# Editing a minibinder against an Smr domain-containing protein

The starting design was a helical minibinder of 81 residues, modelled with its first and third helices resting against an Smr domain-containing protein from an uncultured Gammaproteobacteria bacterium. Every structure and outcome here was computed, and none was measured.

Target sequence: MRYTKSGISGKMMNKMKRGHIDNVSELDLHGYTIKQTCEALSEFIYREQFEQFVRIIHGKGYRSDNKMSVLKTQVVNFLQQHPQVLAFHSCPPKDGGTGAIFALLKQ

Starting binder: MDEEKIMRFMSLVLSHKEFKNDPELINPAMYLLTKILSDYPDIDKDGFMSLVKEAAKKYKNPEKLVKAAKEVWEKYEKEQQ

On the binder's first helix, Glu3, Ile6, Met7, Met10 and Leu14 covered a strip of the target running from Ile34 and Cys38 to Phe78 and His82. On its third helix, Asn27, Pro28 and Tyr31 gathered around target Tyr46, while Ser38 reached target Lys35 and Glu39. Each variant was built from and compared with the best design so far, called the reference.

## 1. P23R

Binder Pro23, early in the third helix, lay against Gln84 in a target loop. Replacing it with arginine was predicted to diminish binding sharply, and no reliable bound arrangement emerged. Proline restricts the backbone, so its loss may have loosened this end of the helix.

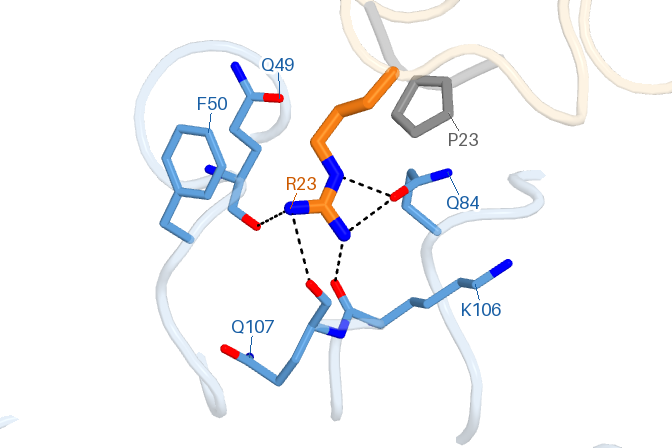
P23R near target Gln49, Gln84 and Lys106, with the old side chain in gray, the new one in orange and target residues in blue. Each close-up shows one of several predicted models, with close polar atoms joined by dashes; the description keeps to bonds found in a majority of the models.

## 2. P23E

The same binder proline, next to target Gln84, became glutamate. This was expected to reduce affinity greatly, and the binder's placement was uncertain. With both charges faring poorly, losing proline seemed the likelier cause.

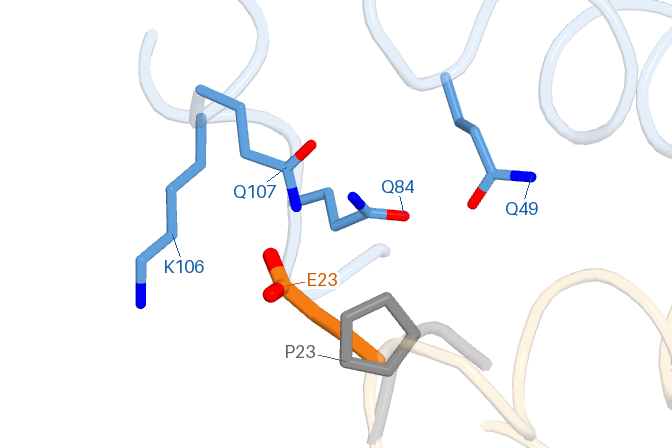
P23E with target Gln49, Gln84, Lys106 and Gln107.

## 3. T34H

Histidine replaced binder Thr34, which touched target Ser42 from the third helix. The variant was predicted to diminish binding severely. It gave no dependable contacts to inspect, but the ring may have been too large for the space between the helices.

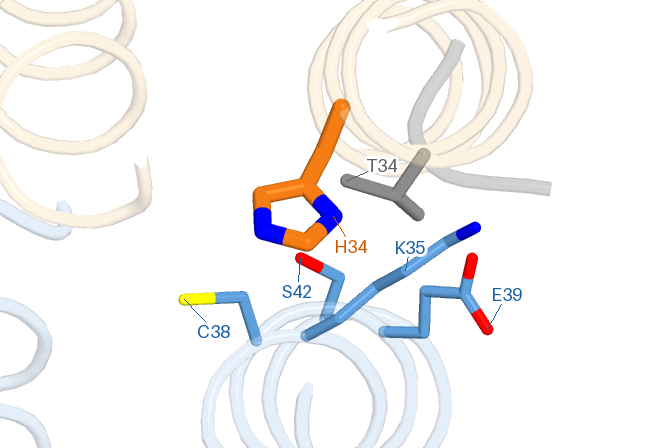
T34H among target Lys35, Cys38, Glu39 and Ser42.

## 4. L14K

Leu14, on the binder's first helix, nestled against target Phe78, Gln81 and His82. Lysine here was expected to reduce affinity by a wide margin. The complex was poorly defined, plausibly because a charge had entered a spot suited to nonpolar packing.

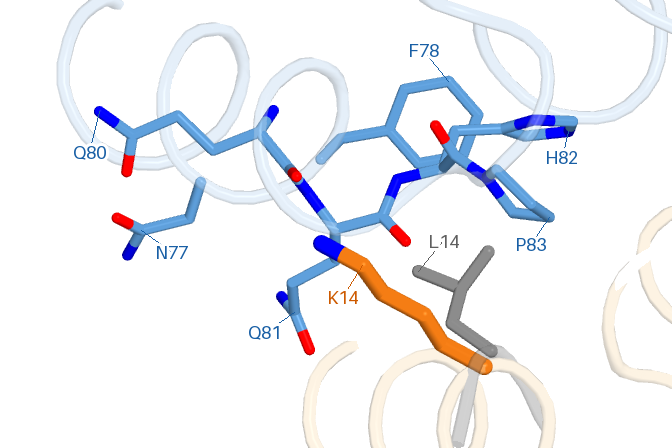
L14K beside target Phe78, Gln81, His82 and Pro83.

## 5. N27Q

Binder Asn27 leaned on target Tyr46 and hydrogen-bonded to Gln49, His82 and Gln84. Lengthening it to glutamine was predicted to diminish binding drastically, leaving no convincing fit. Glutamine carries the same amide one carbon farther out, which suggested that reach mattered as well as chemistry.

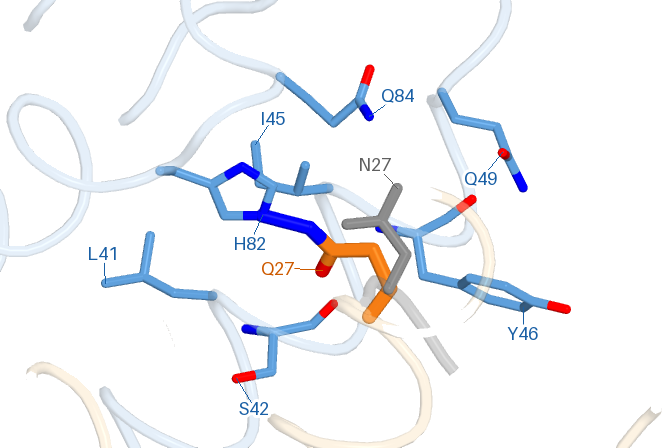
N27Q with target Tyr46, Gln49, His82 and Gln84.

## 6. Y31V

Tyr31, in the binder's third helix, rested on target Glu43 and Tyr46. Valine in its place was expected to enhance affinity. It kept both contacts and added target Ser42, perhaps because a compact side chain let the helices settle together more snugly. This variant became the reference.

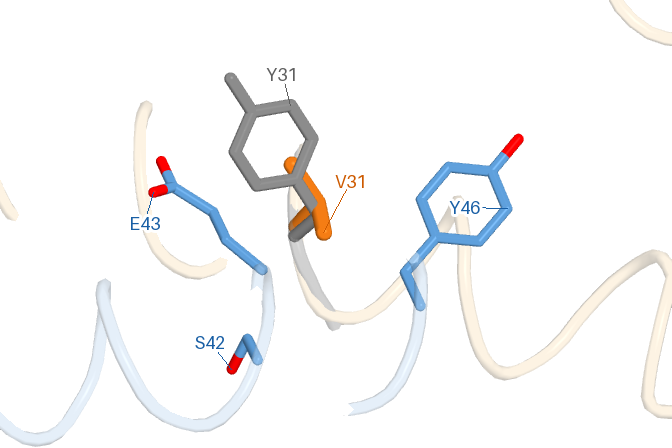
Y31V facing target Ser42, Glu43 and Tyr46.

## 7. E3F/K20P

Binder Glu3, against target Ile34, became phenylalanine, while binder Lys20, which only grazed target Pro83, became proline. Together they were predicted to diminish binding steeply, and the binder found no clear seat. Proline may have distorted the second helix, or the aromatic ring may have crowded Ile34, but the effects could not be separated.

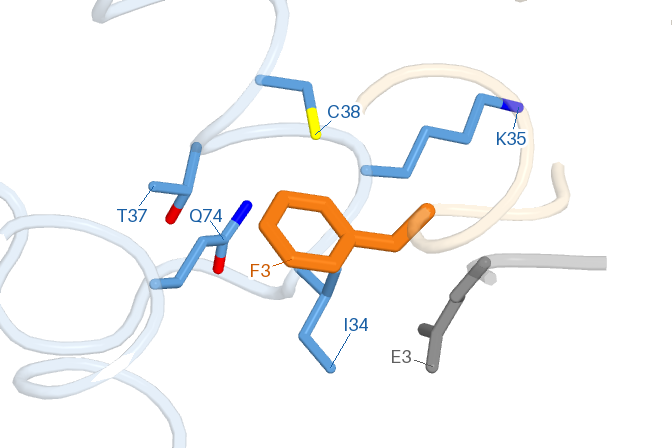
E3F near target Ile34, Lys35 and Gln74.

## 8. L14S/M30S

Serines replaced binder Leu14 and Met30, which both touched target Phe78, with Leu14 also meeting Gln81 and His82. The pair was expected to reduce affinity substantially. No trustworthy complex resulted, possibly because short polar side chains left the target's aromatic ring poorly covered.

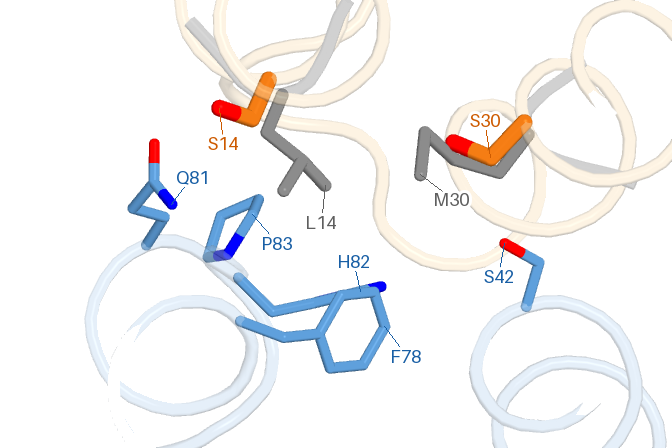
L14S/M30S with target Ser42, Phe78, Gln81 and His82.

## 9. L14Q/P28T

This variant put glutamine at binder Leu14, beside target Phe78, Gln81 and His82, and threonine at binder Pro28, beside target Tyr46. It was predicted to diminish binding heavily, with the docking left unresolved. Either edit could have been responsible, though the result fitted a preference for a nonpolar residue at position 14.

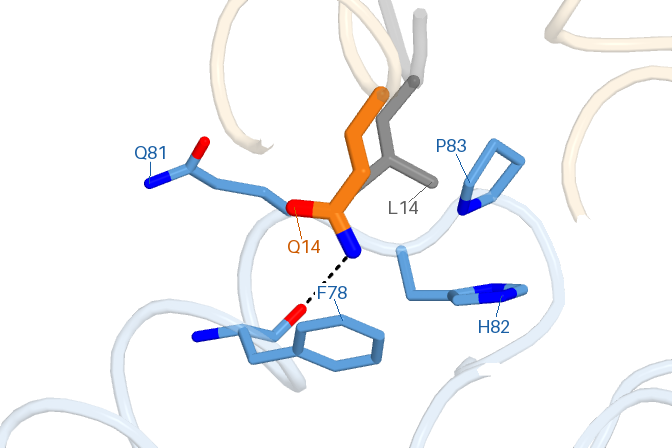
L14Q beside target Phe78, Gln81, His82 and Pro83.

## 10. V31R

Binder Val31 sat against target Ser42, Glu43 and Tyr46. Exchanging it for arginine was expected to reduce affinity sharply. The binder could not be placed reliably, despite the chance of a charge pair with Glu43. Valine had now outperformed both tyrosine and arginine, suggesting that this site suited a small side chain.

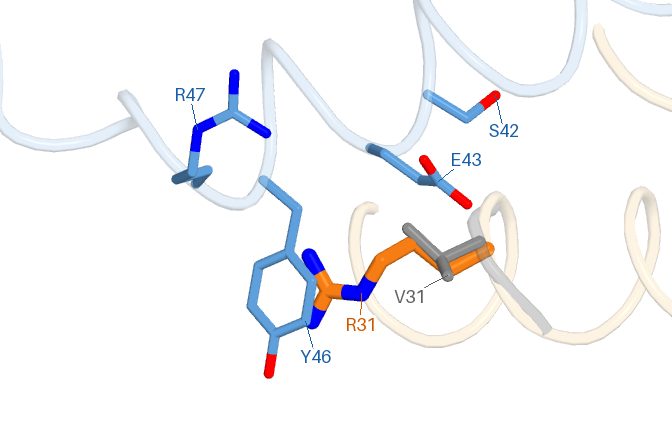
V31R with target Ser42, Glu43, Tyr46 and Arg47.

## 11. E3D/M10L

On the binder's first helix, Glu3, touching target Ile34, became aspartate, and Met10, touching target Cys38 and Phe78, became leucine. The combination was predicted to boost binding greatly.

Asp3 stayed on Ile34, and Leu10 kept only Cys38. Binder Leu14 and Lys20 now pressed against target Pro83. Meanwhile, binder Ile6 left target Cys38, Leu14 left target Phe78, and binder Asn27 lost its hydrogen bond to target His82. These exchanges did not readily explain so large a gain. Shorter, less flexible side chains may have seated the helix better, but neither edit was tried alone. Both joined Y31V in the reference.

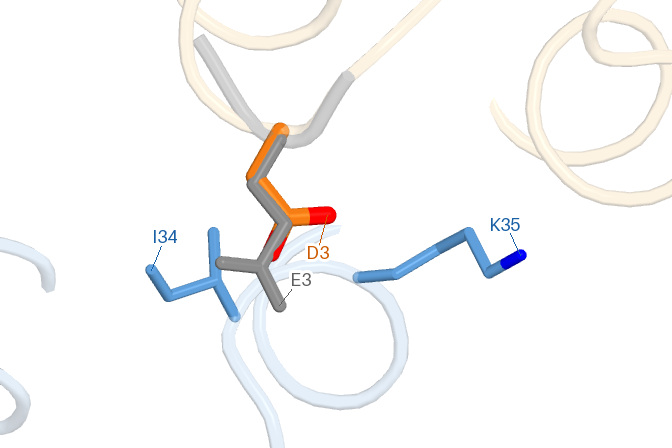
E3D next to target Ile34 and Lys35.

## 12. P23R

Arginine again replaced binder Pro23, which still touched target Gln84 in the updated reference. The edit was expected to reduce affinity. This time the contacts were defined: Arg23 lay against target Gln49 and Gln84, hydrogen-bonding to Gln84 and to the backbone of Lys106 and Gln107. Those bonds apparently did not repay the cost of trading a rigid residue for a long, flexible one.

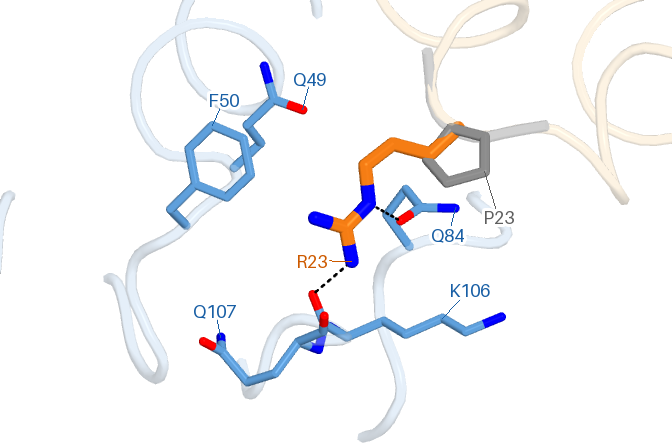
P23R among target Gln49, Gln84, Lys106 and Gln107.

## 13. S38V

Ser38, on the binder's third helix, touched target Glu39 and hydrogen-bonded to it. Switching to valine was predicted to boost binding.

Val38 gave up that bond but packed against target Lys35 and Glu39, and binder Asp3 gained a salt bridge to Lys35. Binder Met30 lost contact with target Phe78, and binder Thr34 lost a hydrogen bond to target Ser42. Lysine and glutamate have nonpolar stems, and covering them may have been worth more than serine's hydrogen bond. S38V was carried into the reference.

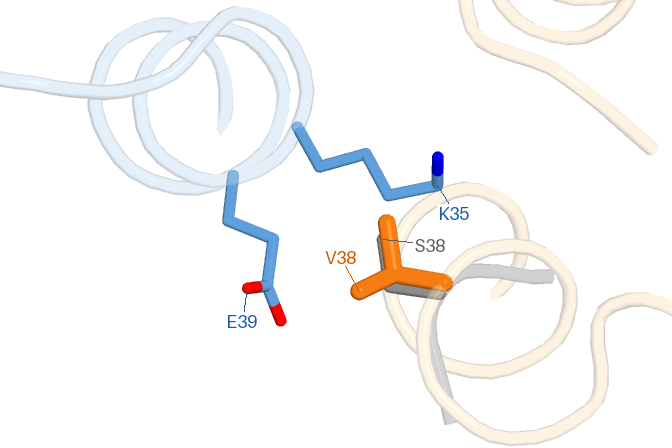
S38V facing target Lys35 and Glu39.

## 14. P23E

Glutamate was tried again at binder Pro23, the neighbour of target Gln84. It was predicted to diminish binding severely and yielded no settled complex. Every replacement here had fallen short of proline, consistent with a role for its backbone constraint.

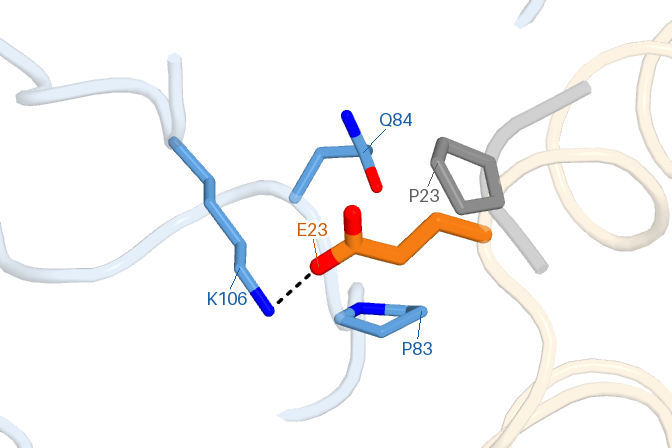
P23E near target Pro83, Gln84 and Lys106.

## 15. S11T/P28K

Binder Ser11, hydrogen-bonded to target Gln81, became threonine, and binder Pro28, against target Tyr46, became lysine. These edits were expected to reduce affinity greatly.

Thr11 touched Gln81 without the hydrogen bond, and Lys28 found no lasting partner. The binder shifted, bringing its Leu14, Asn21 and Pro23 to target Phe78, Lys106 and Tyr46, respectively. Its Asp3 and Ile6 lost their contacts with target Lys35, and Leu14 left target Pro83. Local changes thus seemed to disturb distant parts of the interface.

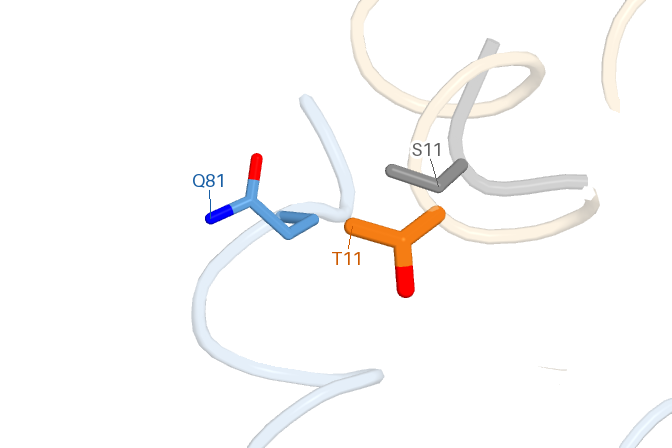
S11T beside target Gln81.

## 16. P28M

Binder Pro28, on target Tyr46, was now changed alone, to methionine. This was predicted to diminish binding steeply.

Met28 made no consistent target contact, and the binder slid to gain the same contacts as in the previous variant. Binder Asp3 and Ile6 again lost their hold on target Lys35, and binder Met7 left target Ile34. Similar shifts with a charged and a nonpolar replacement suggested that proline's compact ring helped set the binder's position.

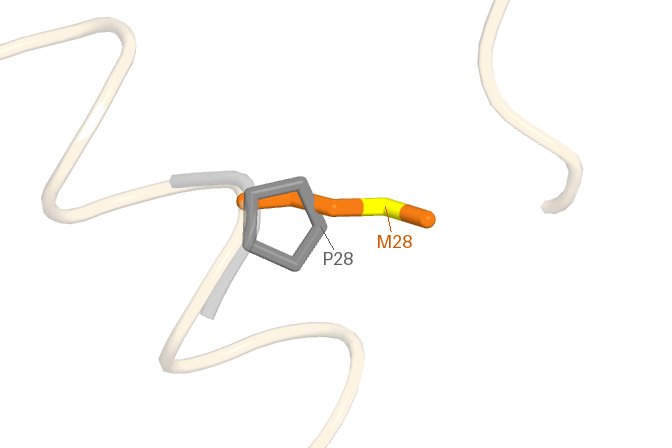
P28M, with no target residue near enough to be drawn.

## 17. N27R

Binder Asn27 still touched target Tyr46 and hydrogen-bonded to target Gln49. Arginine in its place was expected to reduce affinity drastically, and no credible bound structure appeared. As with glutamine, the longer side chain probably overshot a site that fitted asparagine.

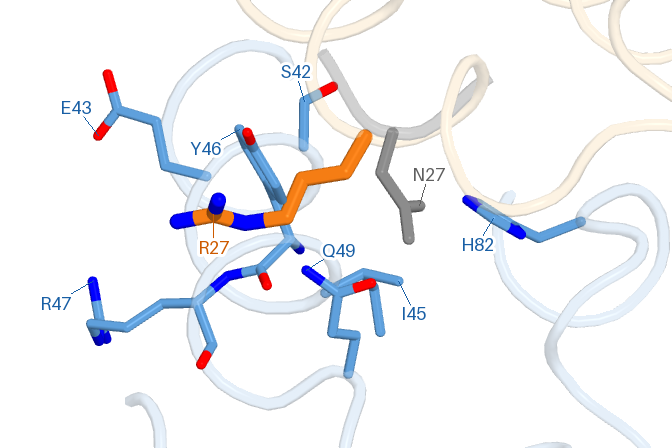
N27R with target Tyr46, Arg47, Gln49 and His82.

## The final design

The best design carried E3D/M10L/Y31V/S38V. Its interface was modelled with confidence, and the edits together were expected to enhance affinity greatly over the start.

Final binder: MDDEKIMRFLSLVLSHKEFKNDPELINPAMVLLTKILVDYPDIDKDGFMSLVKEAAKKYKNPEKLVKAAKEVWEKYEKEQQ

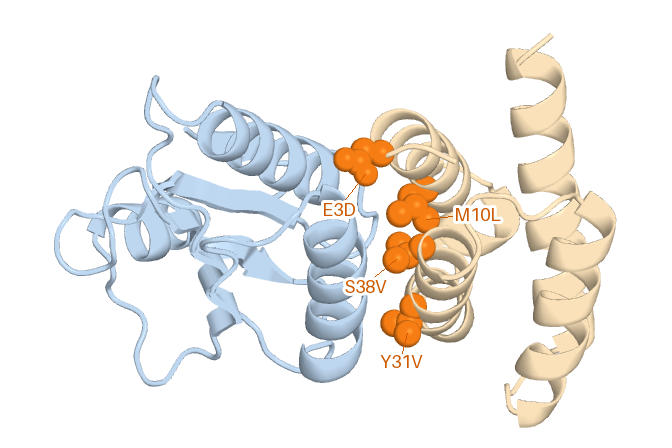
The final complex, with the target in pale blue, the binder in pale orange and the side chains changed from the start as orange spheres.

## What this target wants from a binder

The predictions favored compact side chains along the target helix running from Ile34 to Tyr46. Binder Val31 suited target Ser42, Glu43 and Tyr46, and binder Val38 suited target Lys35 and Glu39. Between them, threonine was preferred to histidine at binder position 34. Binder Asp3 and Leu10, favored as a pair, met target Ile34, Lys35 and Cys38.

Toward the target's loops, the predictions favored keeping the binder's nonpolar Leu14 near target His82 and Pro83, and its short amide Asn27 within reach of target Gln49. They also favored the binder's rigid Pro23 and Pro28, against target Gln84 and Tyr46.

The changes to avoid, by these predictions, were replacing either proline, putting polar or charged residues at binder position 14, and placing long or bulky ones at positions 27, 31 and 34. Close fit appeared to count for more than extra hydrogen bonds.